Target, Loki profilin-2 from Lokiarchaeum sp.: MSEKIEGIIDDLLNVEENADAIAIIGKDGQIVTQTENWNVSNDLEIINELLNEKLALGEKGITSLSIQGIKYMIVENTEERKIGTNITGKGHVLICPIPIGGPGALIAYVNPRAGPRDLLFNVQEYAKKLINLI

Starting binder, a nanobody (VHH): EVQLVESGGRLVRTGGSLRLSCAASGLILSKYTMSWFRQAPGKEREVVADIYKDGSYTWHADFVKGRFTISRDNAKNTVYLQMNSLKPEDTAVYYCARRSPFRGSDYYHWGQGTQVTVSS

Backbone model:
Amino acid sequence: MSEKIEGIIDDLLNVEENADAIAIIGKDGQIVTQTENWNVSNDLEIINELLNEKLALGEKGITSLSIQGIKYMIVENTEERKIGTNITGKGHVLICPIPIGGPGALIAYVNPRAGPRDLLFNVQEYAKKLINLI
Amino acid sequence: EVQLVESGGRLVRTGGSLRLSCAASGLILSKYTMSWFRQAPGKEREVVADIYKDGSYTWHADFVKGRFTISRDNAKNTVYLQMNSLKPEDTAVYYCARRSPFRGSDYYHWGQGTQVTVSS
């Protein structure tokens, strides 16, 4: 099971030059896998709060999160995607709930050479491949 | 669909030099740490050198330090091993591999290998 998930994530890393790190959150709110260059385990509480909040149309919700000590301001927060940007140029995080609305997710670190939405289509398509695996 | 192809191995005399190449297709090498390994007959495969994805850091095993240099050309999607001051004990099949993004002790997409033979 984990090997199939790792294969999908490895393929995503290979097709998305600016996706530098990935973490997968399962439906129990725990890490299924993460790339060795990024450890989100100490940030699971805020990540799960973000994934489990229920927002009315137009409601903002949680406005920032930190991962490994880097703070990201949330610039998009919907059931389909959550996007954070570090305002000092340290990159972005793209969170794709799995399924839409959670409770699981694919979380990608996007390096600062890309815009936070540049990778959105591919990351969302790869997140869909995980629906029945997590 | 992903291939790593080693080339450049041949017979050389002790003290000679040789440059190995590892060309990739279907894989963006600049995203990965790459390694050279070697395997002599009857022995286990051993790591020779590593190079970080952007070339900012290299590591070489003590038994080749000062003689071998790993390098990369990301524009050509290729990794190299420059081998100088060759010795008979360097005789082996040389492989390139990429490091797993999940566990630094795992390697993927091994090539077919290229034979290096160093004669006395």

The site spanned a target helix bearing Glu6, Ile9, Asp10, Leu13 and Asn14, the loop after it, and a strand and loop running from Thr33 to Asn39. At the start, the binder's CDR1 hydrogen-bonded to target Asn14 and the backbone nearby, while CDR3 formed salt bridges with target Glu6 and Asp10 and lay between the helix and target Glu36.

All structures and binding outcomes here came from computational prediction, and none was measured in an experiment. Residues are numbered sequentially along each chain, not by an antibody scheme. Each design was built from and compared with the reference, the best design up to that point.

Due to the substitution of Lys53 to Tyr in CDR2, the predicted interaction was reinforced. The lysine had made no stable contact, whereas the tyrosine rested against target Asn37, probably offering that loop a firmer surface. Elsewhere, binder Tyr32 gained a hydrogen bond to target Asp10, and binder Arg103 traded its salt bridge with target Glu6 for a backbone hydrogen bond with Gln34. This design became the reference.

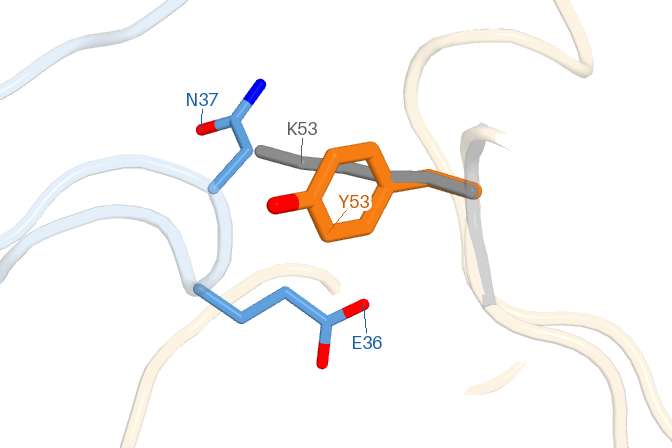
Lys53 to Tyr beside target Glu36 and Asn37, with the old binder laid onto the new pose, the old side chain gray, the new one orange and target residues blue. Dashes in these pictures mark polar contacts in a single prediction; the text counts only contacts that most of the models share.

Binding-wise, the Tyr53 to Phe variant was predicted to be impaired. The ring still met target Asn37 and also reached Glu36, but binder Ser105 lost its hydrogen bond to target Glu6. The missing hydroxyl had shown no bond of its own, so the local contacts did not explain the decline. Tyr53 stayed.

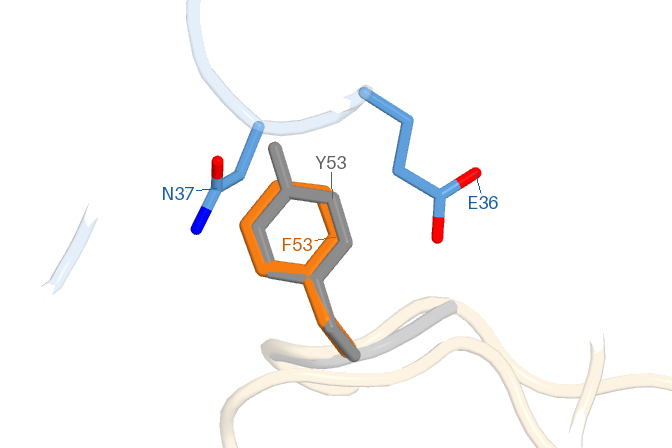
Tyr53 to Phe, with target Glu36 and Asn37.

Incorporating Phe102 to Leu, Asp106 to Glu and Tyr107 to Thr in CDR3 was expected to boost affinity slightly. Leu102 kept the packing against target Glu6, Ile9 and Thr35, gave up Asp10 and added Met1 and Thr33. Where Tyr107 had only grazed the helix, Thr107 hydrogen-bonded to target Glu6, as binder Ser100 now did too. Position 106 had no lasting contact in either form. Small hydroxyl side chains suit a carboxylate, though no single substitution could be credited. All three were carried forward.

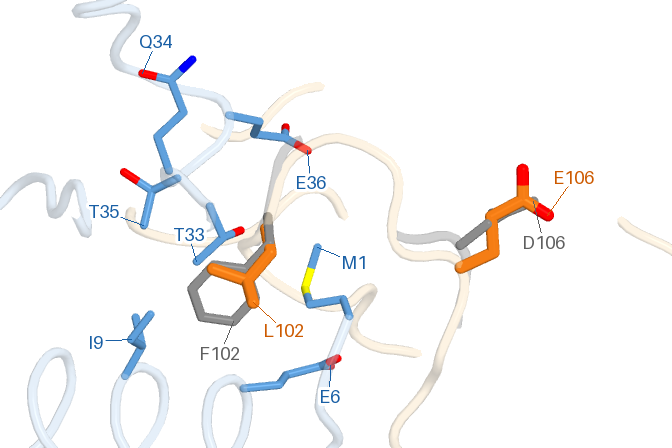
Phe102 to Leu and Asp106 to Glu, with target Met1, Glu6, Ile9 and Thr33 through Glu36.

As a result of Ile28 to Val in CDR1, computed affinity decreased. Isoleucine had lain against target Glu17 and bonded through its backbone to target Asn14. Valine, one carbon smaller, hardly reached either, suggesting that the extra length helped seat the loop. The reference stood.

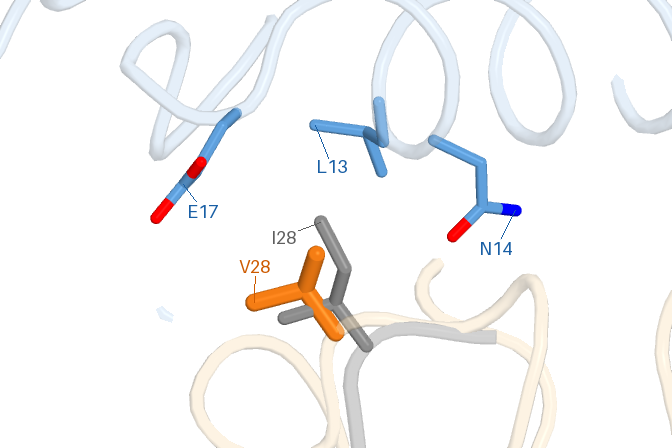
Ile28 to Val, with target Leu13, Asn14 and Glu17.

For the binder carrying Thr107 to Ser, the modelled association was on par with the reference. Serine preserved the hydrogen bond to target Glu6, so threonine's methyl group seemed dispensable, although binder Leu102 lost touch with target Met1 and Thr35. Thr107 was retained.

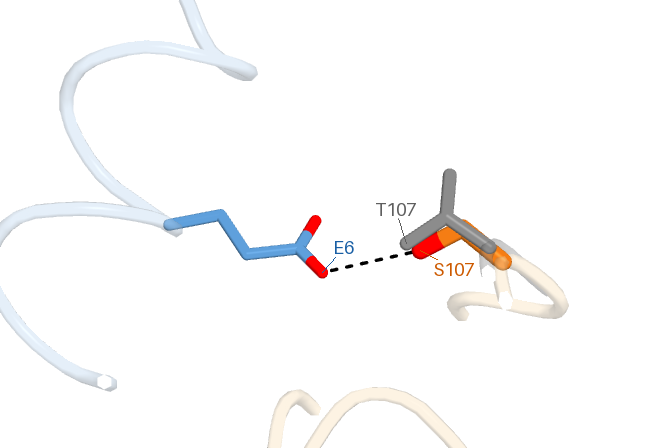
Thr107 to Ser, with target Glu6.

Due to Tyr32 to Asn and Thr33 to Tyr in CDR1, together with Tyr53 to Gly, the predicted interaction was severely undermined. Tyr32 had both packed against and hydrogen-bonded to target Asp10 and Asn14, and asparagine kept only the bond to Asn14. Tyr33 maintained a hydrogen bond to target Glu36, while Gly53 gave up the packing against target Glu36 and Asn37. Losing the rings at 32 and 53 was a plausible cause, and the design was dropped.

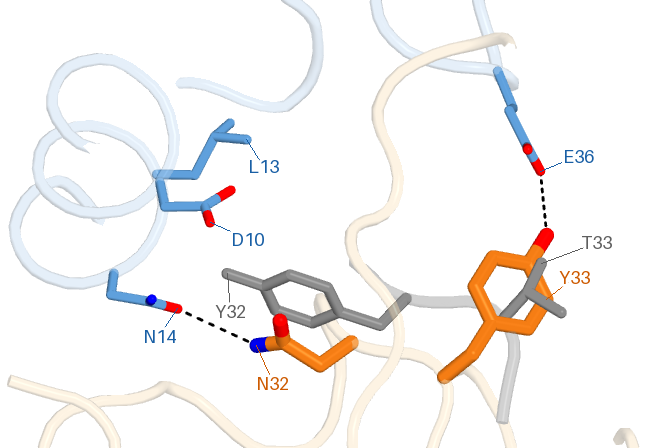
Tyr32 to Asn and Thr33 to Tyr, with target Asp10, Leu13, Asn14 and Glu36.

Binding-wise, the variant combining Thr33 to Ser with Tyr52 to Ile and Tyr57 to Glu in CDR2 was predicted to be improved. Ser33 bonded to target Glu36 as threonine had. Neither tyrosine had engaged the target consistently; Ile52 just brushed target Glu36, and Glu57 found no partner. These small differences did not account for the gain. The design became the reference.

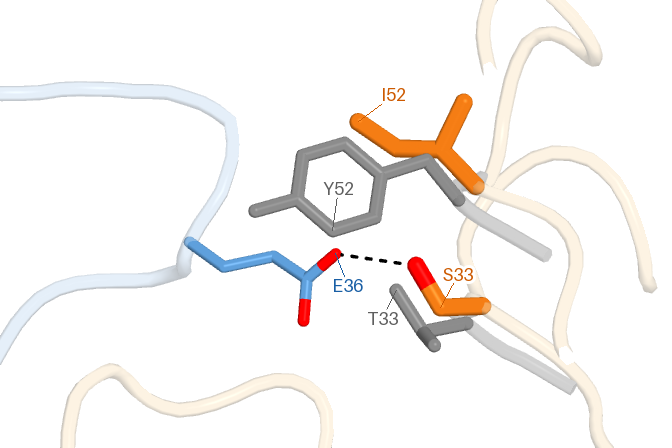
Thr33 to Ser and Tyr52 to Ile, with target Glu36.

Incorporating Ile28 to Val into this new reference was expected to reduce affinity. Valine kept its contact with target Glu17 this time, but lost the packing and backbone hydrogen bond with target Asn14. That bond disappeared in both valine designs, making it a likely part of the explanation. Ile28 stayed.

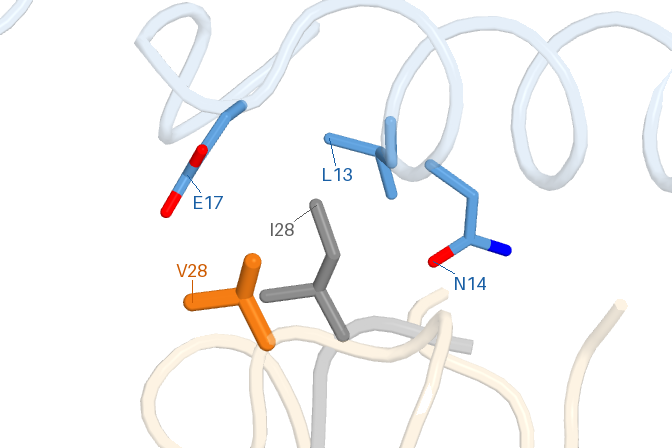
Ile28 to Val, shown with target Leu13, Asn14 and Glu17.

As a result of Leu29 to Phe in CDR1, computed affinity increased. Neither residue held a contact with the target, so the interface offered no explanation. The larger ring may have supported the loop from within the nanobody. Phe29 was carried forward.

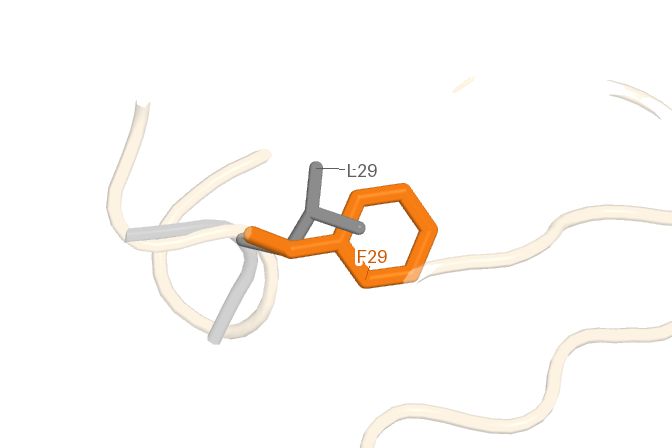
Leu29 to Phe, with no target residue near enough to be drawn.

For the binder carrying Glu57 to Tyr, Leu102 to Phe and Thr107 to Ser, the modelled association was about level with the reference. Position 57 still lacked a partner, and Phe102 covered target Asp10 in place of Thr33. Binder positions 100, 105 and 107 all lost their hydrogen bonds to target Glu6, a loss perhaps offset by the new packing of binder Pro101 and Phe102 against target Asp10. The reference was kept.

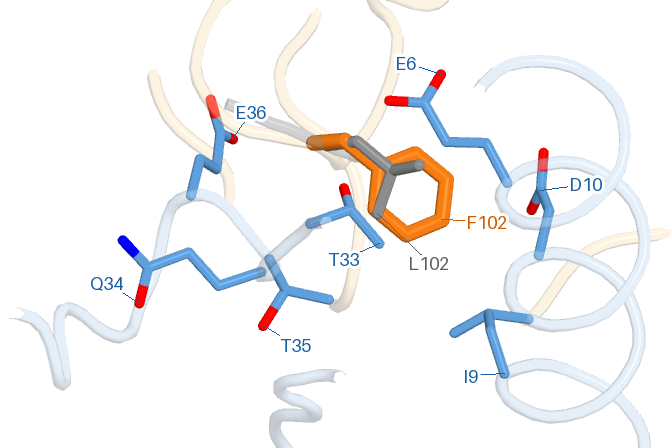
Leu102 to Phe, with target Glu6, Ile9, Asp10 and Thr33 through Glu36.

Due to Arg99 to Lys, Arg103 to Gln and Thr107 to Tyr in CDR3, the predicted interaction was undermined. Position 99 lost a marginal contact with target Glu36. Gln103 kept the backbone bond to target Gln34 and made other bonds nearby, but lacked arginine's charge and its reach to target Asn39. Tyr107 bonded to target Ser2 and leaned on Glu3 and Glu6, giving up the hydrogen bond to Glu6. The new contacts apparently did not repay the losses, and the design was set aside.

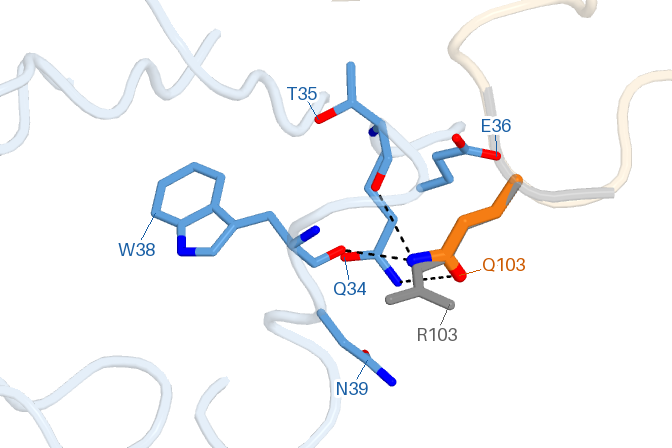
Arg103 to Gln, with target Gln34, Thr35, Glu36, Trp38 and Asn39.

Binding-wise, the variant with Tyr32 to Val, Tyr53 to Asn and Thr107 to Tyr was predicted to be greatly impaired. Val32 no longer held target Asp10 or Asn14, and Tyr107 only skimmed target Glu6, although Asn53 hydrogen-bonded to target Asn37. Binder Ile28 and Lys31 also lost contacts, suggesting a loosened CDR1, and binder Asp50 came close to the like-charged target Glu36. None of the substitutions was kept.

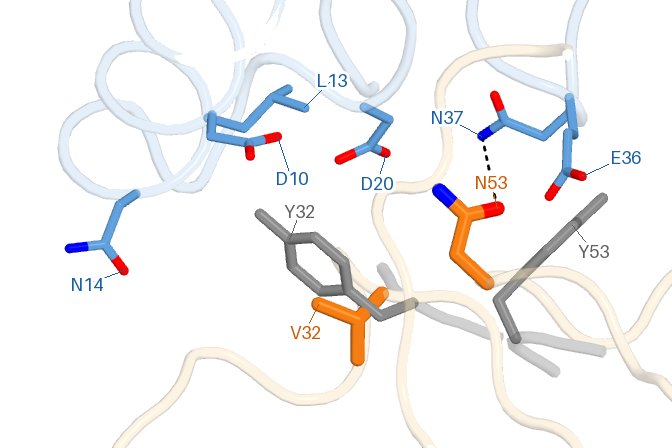
Tyr53 to Asn and Tyr32 to Val, with target Asp10, Leu13, Asn14, Asp20, Glu36 and Asn37.

Incorporating Tyr32 to Lys, Tyr53 to Leu and Arg103 to Trp was expected to reduce affinity sharply. The binder could not be placed reliably on the target, so its new contacts were unknown. The original residues had held both the target's helix and its Gln34 to Asn39 stretch, and replacing them together probably removed too much support. The reference stood.

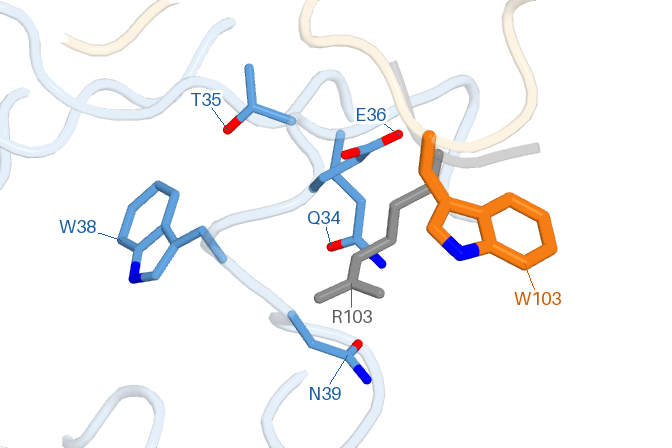
Arg103 to Trp, with target Gln34, Thr35, Glu36, Trp38 and Asn39.

As a result of Lys31 to Glu in CDR1, with Arg98 to Lys and Thr107 to Ala in CDR3, computed affinity fell steeply. Again no dependable binding arrangement emerged. Lys31 had hydrogen-bonded to the backbone of target Leu13, Glu16, Glu17 and Ala19, Arg98 had paired with target Asp10, and Thr107 had bonded to target Glu6. Glutamate cannot donate such bonds to backbone carbonyls and would probably be repelled by this acidic surface, though its effect was not isolated. The design was discarded.

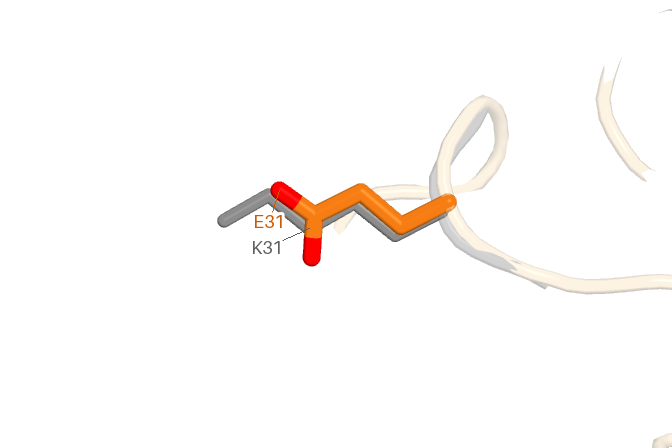
Lys31 to Glu, with the old binder laid onto the new pose and no target residue near enough to be drawn.

For the binder carrying Arg103 to Val, the modelled association was disfavored relative to the reference. Valine kept the backbone bond to target Gln34 and the packing against Gln34 and Glu36, but lost the contact with target Asn39 and the bonds to the backbone of Glu36 and Trp38. Binder Ser100 also let go of target Glu6. Arginine's long, charged side chain thus appeared to matter, and it was retained.

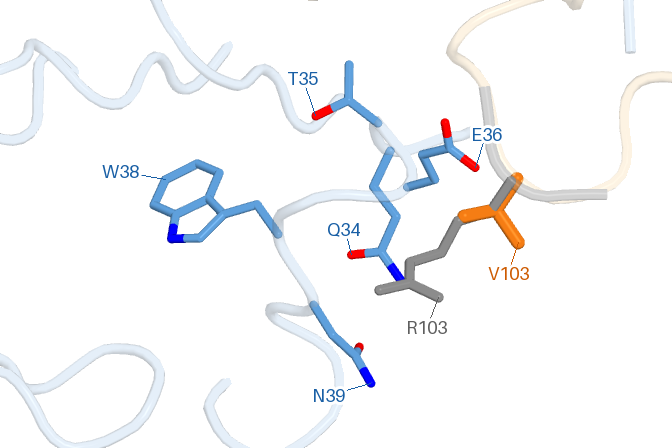
Arg103 to Val, with target Gln34, Thr35, Glu36, Trp38 and Asn39.

The best design overall was the one that introduced Phe29: EVQLVESGGRLVRTGGSLRLSCAASGLIFSKYSMSWFRQAPGKEREVVADIIYDGSETWHADFVKGRFTISRDNAKNTVYLQMNSLKPEDTAVYYCARRSPLRGSETYHWGQGTQVTVSS

It differed from the start by Phe29, Ser33, Ile52, Tyr53, Glu57, Leu102, Glu106 and Thr107. Its predicted binding was far better, with moderate confidence in the modelled interface.

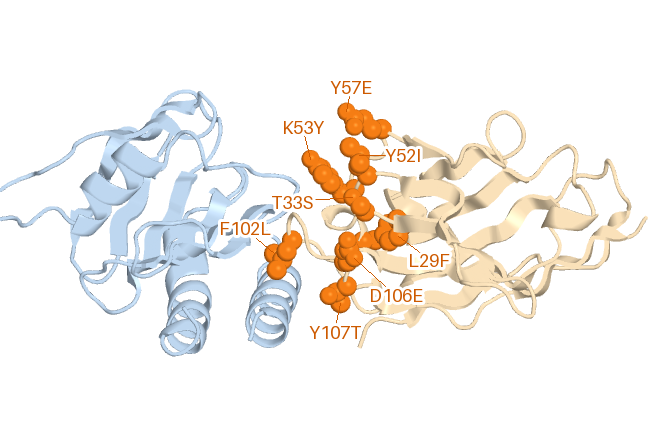
The whole final complex, with the target pale blue, the binder pale orange and side chains that differ from the start as orange spheres.

Against this acidic site, the predictions favored positive charges and hydrogen-bond donors on the binder: Lys31 at the backbone where the target helix ends, Arg98 at target Asp10, and Arg103 along target Gln34 to Asn39. They also favored tyrosine at 32 against target Asp10 and Asn14, tyrosine at 53 against target Glu36 and Asn37, isoleucine at 28 beside target Asn14, and phenylalanine at 29 despite its lack of direct contact. Binder Pro101 and either leucine or phenylalanine at 102 covered target Leu13 and Ile9. Small hydroxyl residues served target Glu36 from position 33 and target Glu6 from 100, 105 and 107, though the bonds to Glu6 appeared replaceable. The predictions disfavored valine at 28, phenylalanine at 53, a short side chain at 103 and, most strongly, combinations that replaced both Tyr32 and Tyr53 or included a charge reversal at 31.